# Side-chain preferences at a minibinder interface with rRNA methyltransferase H

The starting design is an 89-residue minibinder that lays one of its strands along a strand of the target, ribosomal RNA large subunit methyltransferase H from Thermotogaceae. Every structure and effect described here is computed, and none has been measured.

Target sequence: MKIKIIVVGKLKGFATVAVQEYLKMLQGYSRIQIVQVKGSTYLDSSCDEHLLNQEAEQVMKHLKDDYVILLDERGKEYDSIGFAKHFEGLLALPKSLVFVIGGPFGVSETLRKRADEMISLSKLTFTHQLAVVVLLEQLLRAFKIINNEKYHY

Starting design: HNLTKAERFDLAFDTLMDNAQRAVAEARKRGEDTEEALEAVMEAAKAEHPQYQHSLEFQNGFGYVQVVEGDDENDDDDFISTAAYNVAQ

In the binder's third strand, I80 and T82 form backbone hydrogen bonds with target Q36 and I34, while F79 rests against target H62. The binder's first helix brings D10 to target H62, D14 to target K2, and D18 and Q21 to target R31. Its second strand sets F62 and Y64 against the target helix bearing Q20, K24 and Q27. Each round applies substitutions to the best design so far and is judged against it.

## The paired strands and their flanks

Round 1 introduces Q21R/F79I/I80F, and predicted affinity falls sharply. Beforehand, binder Q21 hydrogen-bonds to target R31, F79 lies against target H62, and I80 meets target K10 and Q36. The variant cannot be placed reliably on the target, so its contacts are unknown. An arginine facing target R31 could be repelled, and a ring at binder position 80 could crowd the strands, but no single cause can be assigned. The starting design stays.

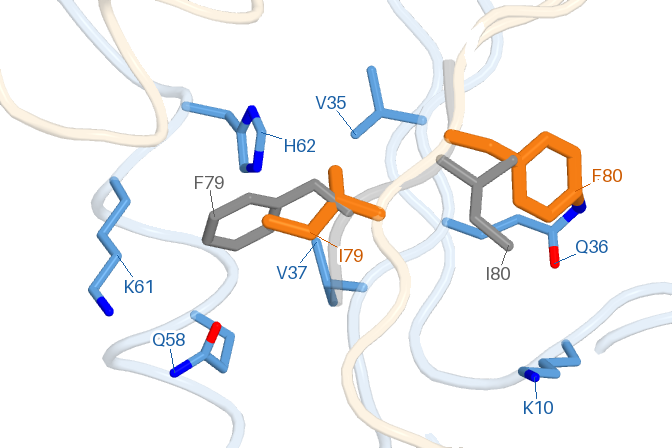
Binder substitutions I80F and F79I near target K10, Q36 and H62, with old side chains in gray, new ones in orange and target residues in blue. These views use one predicted model apiece and draw its polar contacts as dashes; some don't hold up in repeat predictions, and the text doesn't count them.

Round 2 makes D78Y, which is predicted to strengthen binding. The aspartate, in the third strand, only grazes target Q36, V37 and K38. The tyrosine lies against target K38 and forms a backbone hydrogen bond with it, extending the strand pairing. Binder D72 also gains a salt bridge to target K10 and a hydrogen bond to target K38, while I80 loses its contact with target K10. The benefit may come from this closer seating as much as from the ring itself. D78Y is carried forward.

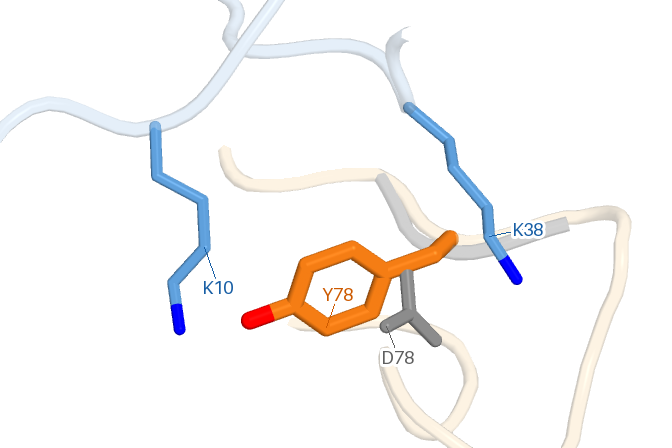
Binder substitution D78Y beside target K10 and K38.

With D14E/D18W/I80Q in round 3, predicted binding is greatly reduced. Binder E14 preserves the salt bridge to target K2, and Q80 preserves the backbone bond and side-chain contact with target Q36. In the first helix, however, W18 hardly reaches target R31, with which the aspartate forms a salt bridge. Losing that charge pair is the likeliest cause, although it is not tested alone. The variant is dropped.

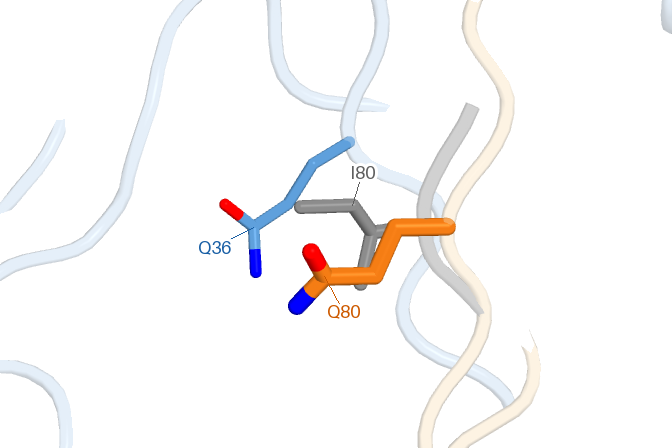
Binder substitution I80Q beside target Q36.

Round 4 combines N60D/D77W/Y78D, and predicted affinity rises. Binder loop position 77 trades a salt bridge with target K61 for broad tryptophan contact with target K10, Q36, V37 and K38. Position 78 returns to aspartate yet keeps its backbone bond to target K38, so that bond does not require tyrosine. In another loop, D60 forms a salt bridge with target K24, which the asparagine only brushes, though it also approaches the like charge of target E21. An indole suits the long aliphatic stems of lysines, but its contribution cannot be separated from that of the new salt bridge. All three substitutions are kept.

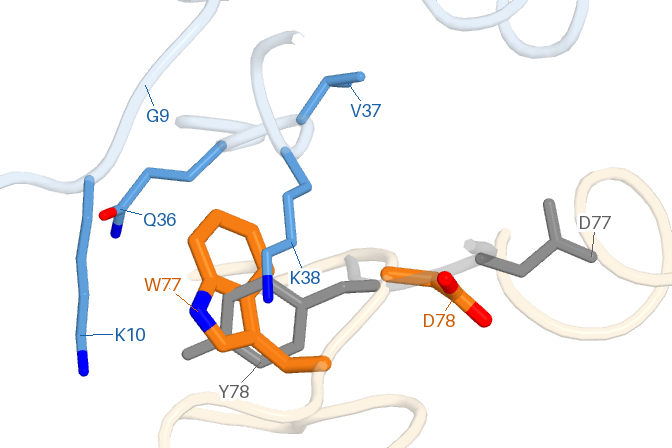
Binder substitutions D77W and Y78D among target K10, Q36, V37 and K38, with the old binder superimposed on the new pose.

In round 5, F62L/D72F/F79N leaves predicted binding about the same. Binder L62 meets target K24 and Q27 as the phenylalanine does. Loop residue F72 replaces a salt bridge to target K10 with nonpolar contact, and N79 stays against target H62 while adding a hydrogen bond. Each position keeps its partner, which may explain the tolerance, though opposing effects could also cancel. None of these is retained.

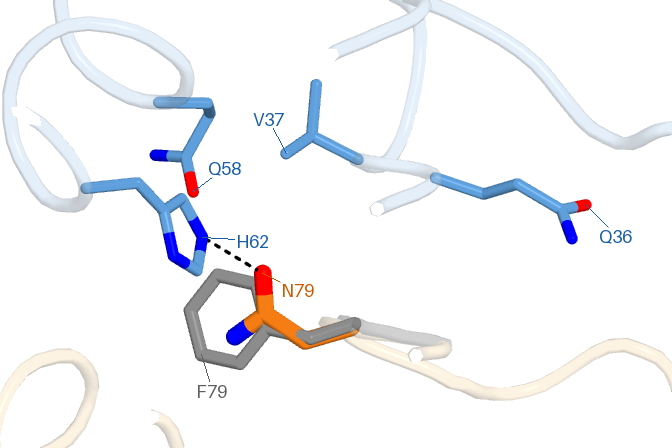
Binder substitution F79N with target Q36, V37, Q58 and H62.

Round 6 tests I80Y, which is predicted to weaken binding. The tyrosine keeps the isoleucine's backbone bond and contact with target Q36 and adds a hydrogen bond to target K10, so the contacts do not explain the loss. A bulky ring may fit poorly here, where binder W77 already covers the same target residues. I80 stays.

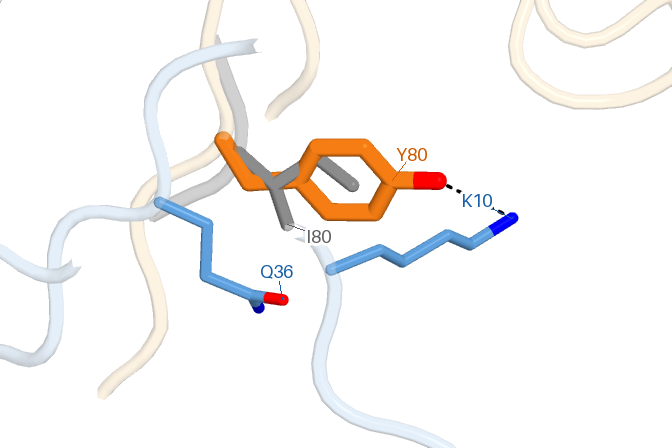
Binder substitution I80Y beside target K10 and Q36.

Round 7 brings D18N/S81H/A83S, and predicted affinity falls steeply. Neutral N18 loses the salt bridge to target R31, and binder Q21 loses its hydrogen bond to the same arginine. In the third strand, H81 leans on target V35 in place of the serine's hydrogen bond to target Q33. Binder S83 bonds to the backbone of target I32, which the alanine scarcely contacts. As in round 3, a large loss accompanies removal of the acid at binder position 18, although crowding by the histidine may contribute. The set is discarded.

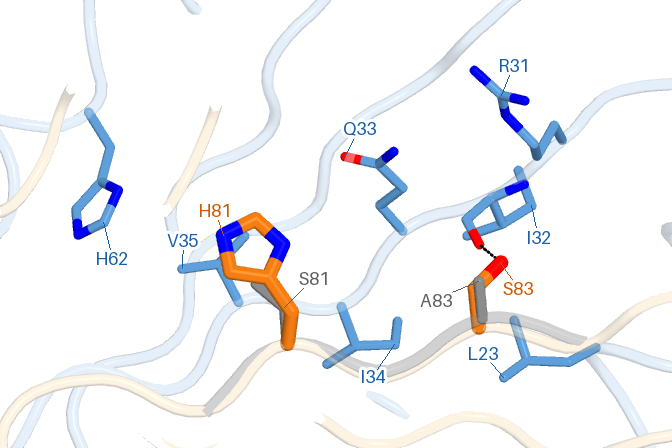
Binder substitutions S81H and A83S along target R31, I32, Q33, I34 and V35.

## The face of the target helix

Round 8 makes E57K, with essentially no change in predicted affinity. Either side chain at this first-strand position only skims target Q20, so the reversed charge probably has little to act on. The salt bridge from binder D14 to target K2 disappears without evident cost. E57 is retained.

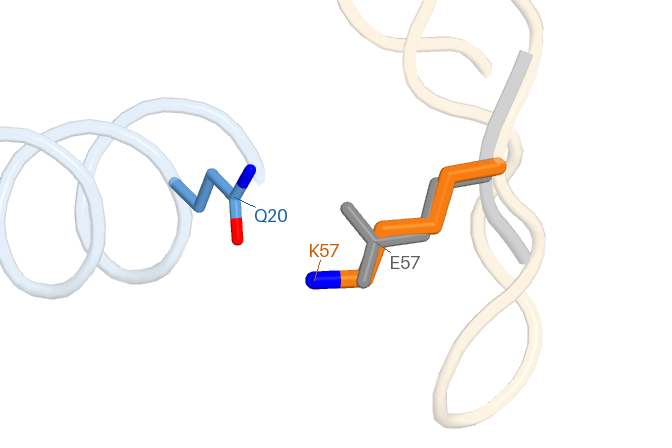
Binder substitution E57K near target Q20.

In round 9, Y64I improves predicted binding. The second-strand tyrosine touches target Q20 and hydrogen-bonds to its backbone, whereas the isoleucine lies across both Q20 and K24, a turn apart on the target helix. Binder Q59 gains hydrogen bonds to those same residues, while M17 loses contact with target Q33 and D75 loses a salt bridge to target K10. The shorter, branched side chain plausibly lets the binder's strands settle more snugly on the helix. Y64I is carried forward.

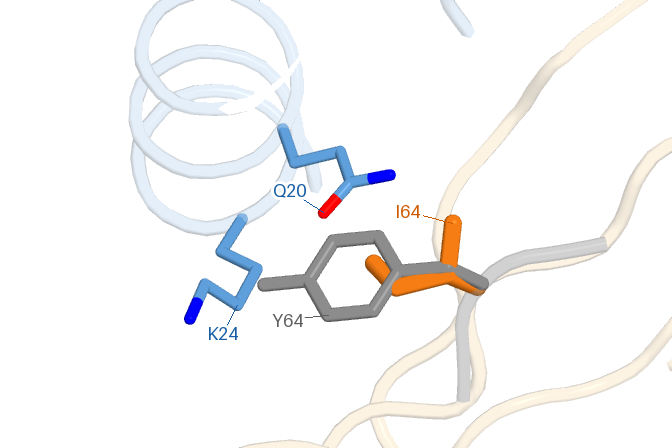
Binder substitution Y64I beside target Q20 and K24.

Round 10 introduces Q59E/F79Y/Y85V, and predicted binding is effectively unchanged. Binder E59 exchanges hydrogen bonds to target Q20 and K24 for a salt bridge with that lysine, a gain perhaps offset by nearby target E21. Binder Y79 covers target H62 much as phenylalanine does, and V85 gives up only a marginal contact with target Q27. The best design so far stands.

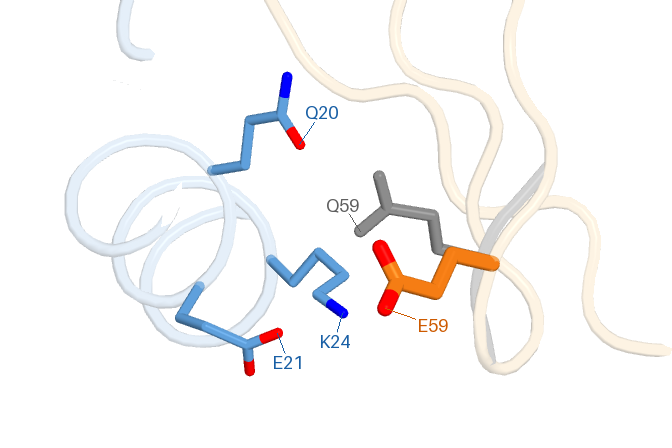
Binder substitution Q59E with target Q20, E21 and K24.

## Around target Q33

Round 11 tests S81A, and predicted affinity holds roughly level. The serine touches and hydrogen-bonds to target Q33, whereas the alanine makes only glancing contact with that strand. Binder D14 picks up a hydrogen bond to target Q33, which may compensate. The hydroxyl appears dispensable, so its loss alone probably does not account for round 7. S81A is not adopted.

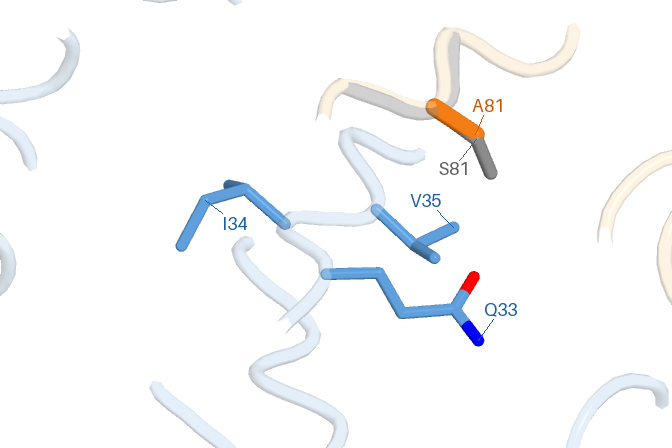
Binder substitution S81A opposite target Q33, I34 and V35.

F13N, in round 12, has no appreciable effect on predicted binding. The phenylalanine in the first helix rests on target Q33, which the asparagine hardly reaches. Binder M17 regains contact with that glutamine and may stand in for the ring. F13 stays.

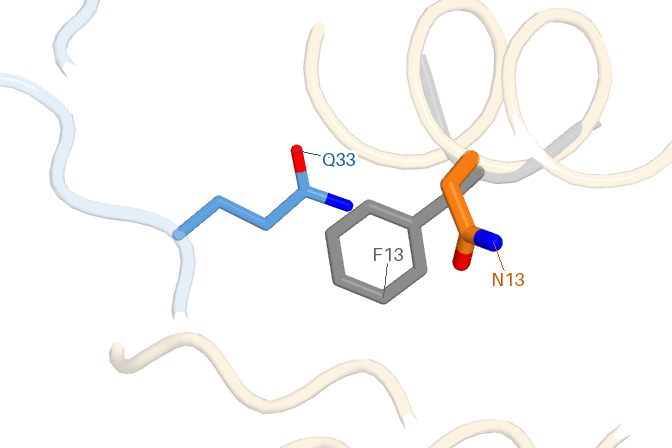
Binder substitution F13N near target Q33.

## Around target Q27

Round 13 makes N86Y, leaving predicted affinity much as it is. Both asparagine and tyrosine, near the end of the third strand, have only faint contact with target Q27. The position seems too peripheral for a larger side chain to help, and the substitution is not kept.

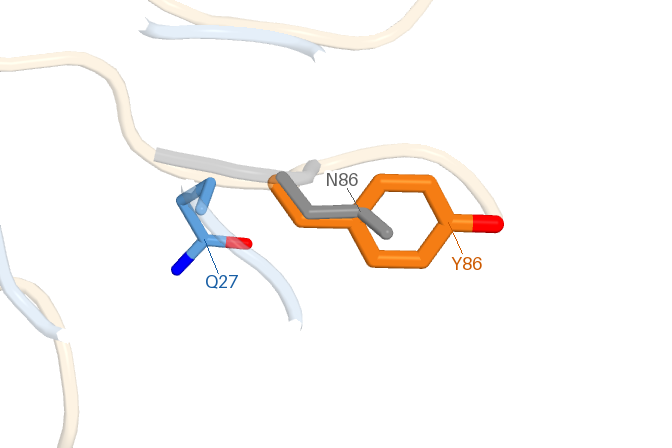
Binder substitution N86Y near target Q27.

With F62H in round 14, predicted binding is about unchanged. The histidine covers target K24 and Q27 as the phenylalanine does and adds a hydrogen bond to the lysine's backbone. The backbone of binder N86 also bonds to target Q27. Together with the leucine of round 5, this suggests that covering the patch matters more than adding polar bonds to it. F62 remains.

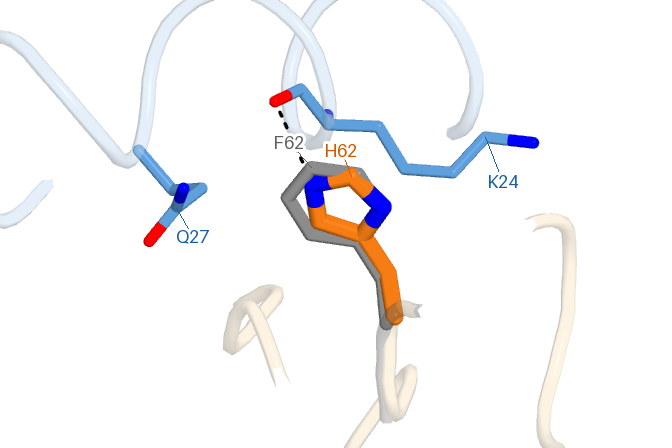
Binder substitution F62H beside target K24 and Q27.

## Opposite target Q36

Round 15 applies I80Q alone, and predicted affinity is essentially unaltered. The glutamine keeps the isoleucine's backbone bond and contact with target Q36 and adds a further hydrogen bond to it. Although the surrounding design has changed since round 3, this result points to the helix substitutions as the source of that earlier loss. I80Q is not carried forward.

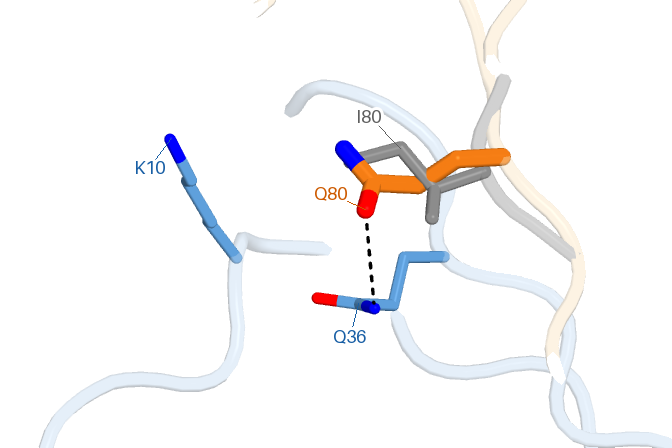
Binder substitution I80Q with target K10 and Q36.

Round 16 makes I80S, and predicted binding stays about the same. The serine gives up side-chain contact with target Q36 but keeps the backbone bond, while binder F79 gains contact with target V37. Binder position 80 therefore seems to contribute mainly through its backbone. I80 is retained.

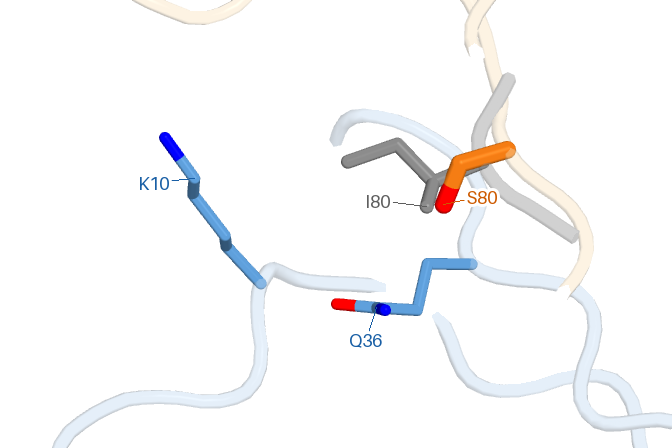
Binder substitution I80S with target K10 and Q36.

## The interface as a whole

The best design overall is that of round 9. It differs from the start by N60D/Y64I/D77W, and its predicted binding is far stronger.

Final design: HNLTKAERFDLAFDTLMDNAQRAVAEARKRGEDTEEALEAVMEAAKAEHPQYQHSLEFQDGFGIVQVVEGDDENDDWDFISTAAYNVAQ

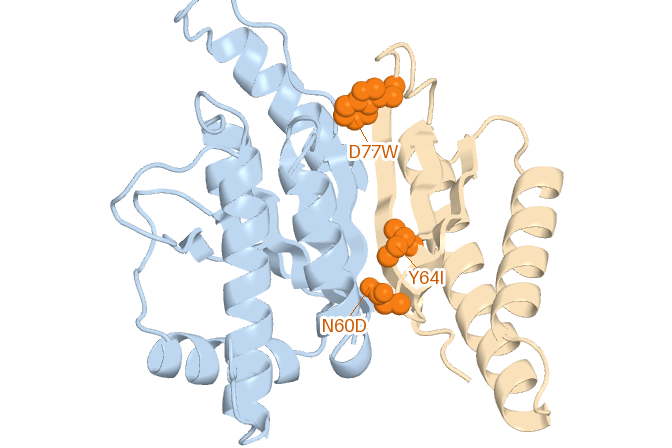
The final complex, with the target in pale blue, the binder in pale orange and side chains that differ from the start as orange spheres.

The predictions favor a binder whose positions 78, 80 and 82 pair through the backbone with target K38, Q36 and I34. They also favor an aromatic side chain near target K38, supplied by Y78 or, as part of a combined change, by W77. Against the target helix, isoleucine is preferred to tyrosine at binder position 64, with Q59 and D60 offering polar partners to target K24 and a medium or large side chain at position 62 covering target K24 and Q27. An acid at binder position 18, facing target R31, appears important, though the evidence comes only from combined substitutions.

Binder positions 13, 57 and 86 tolerate the replacements tried, as position 81 does alanine, and an extra hydrogen bond is no guarantee of higher predicted affinity. The changes to avoid are an aromatic ring at binder position 80, where isoleucine, glutamine and serine all serve, and probably any substitution that disturbs the hold of binder D18 and Q21 on target R31.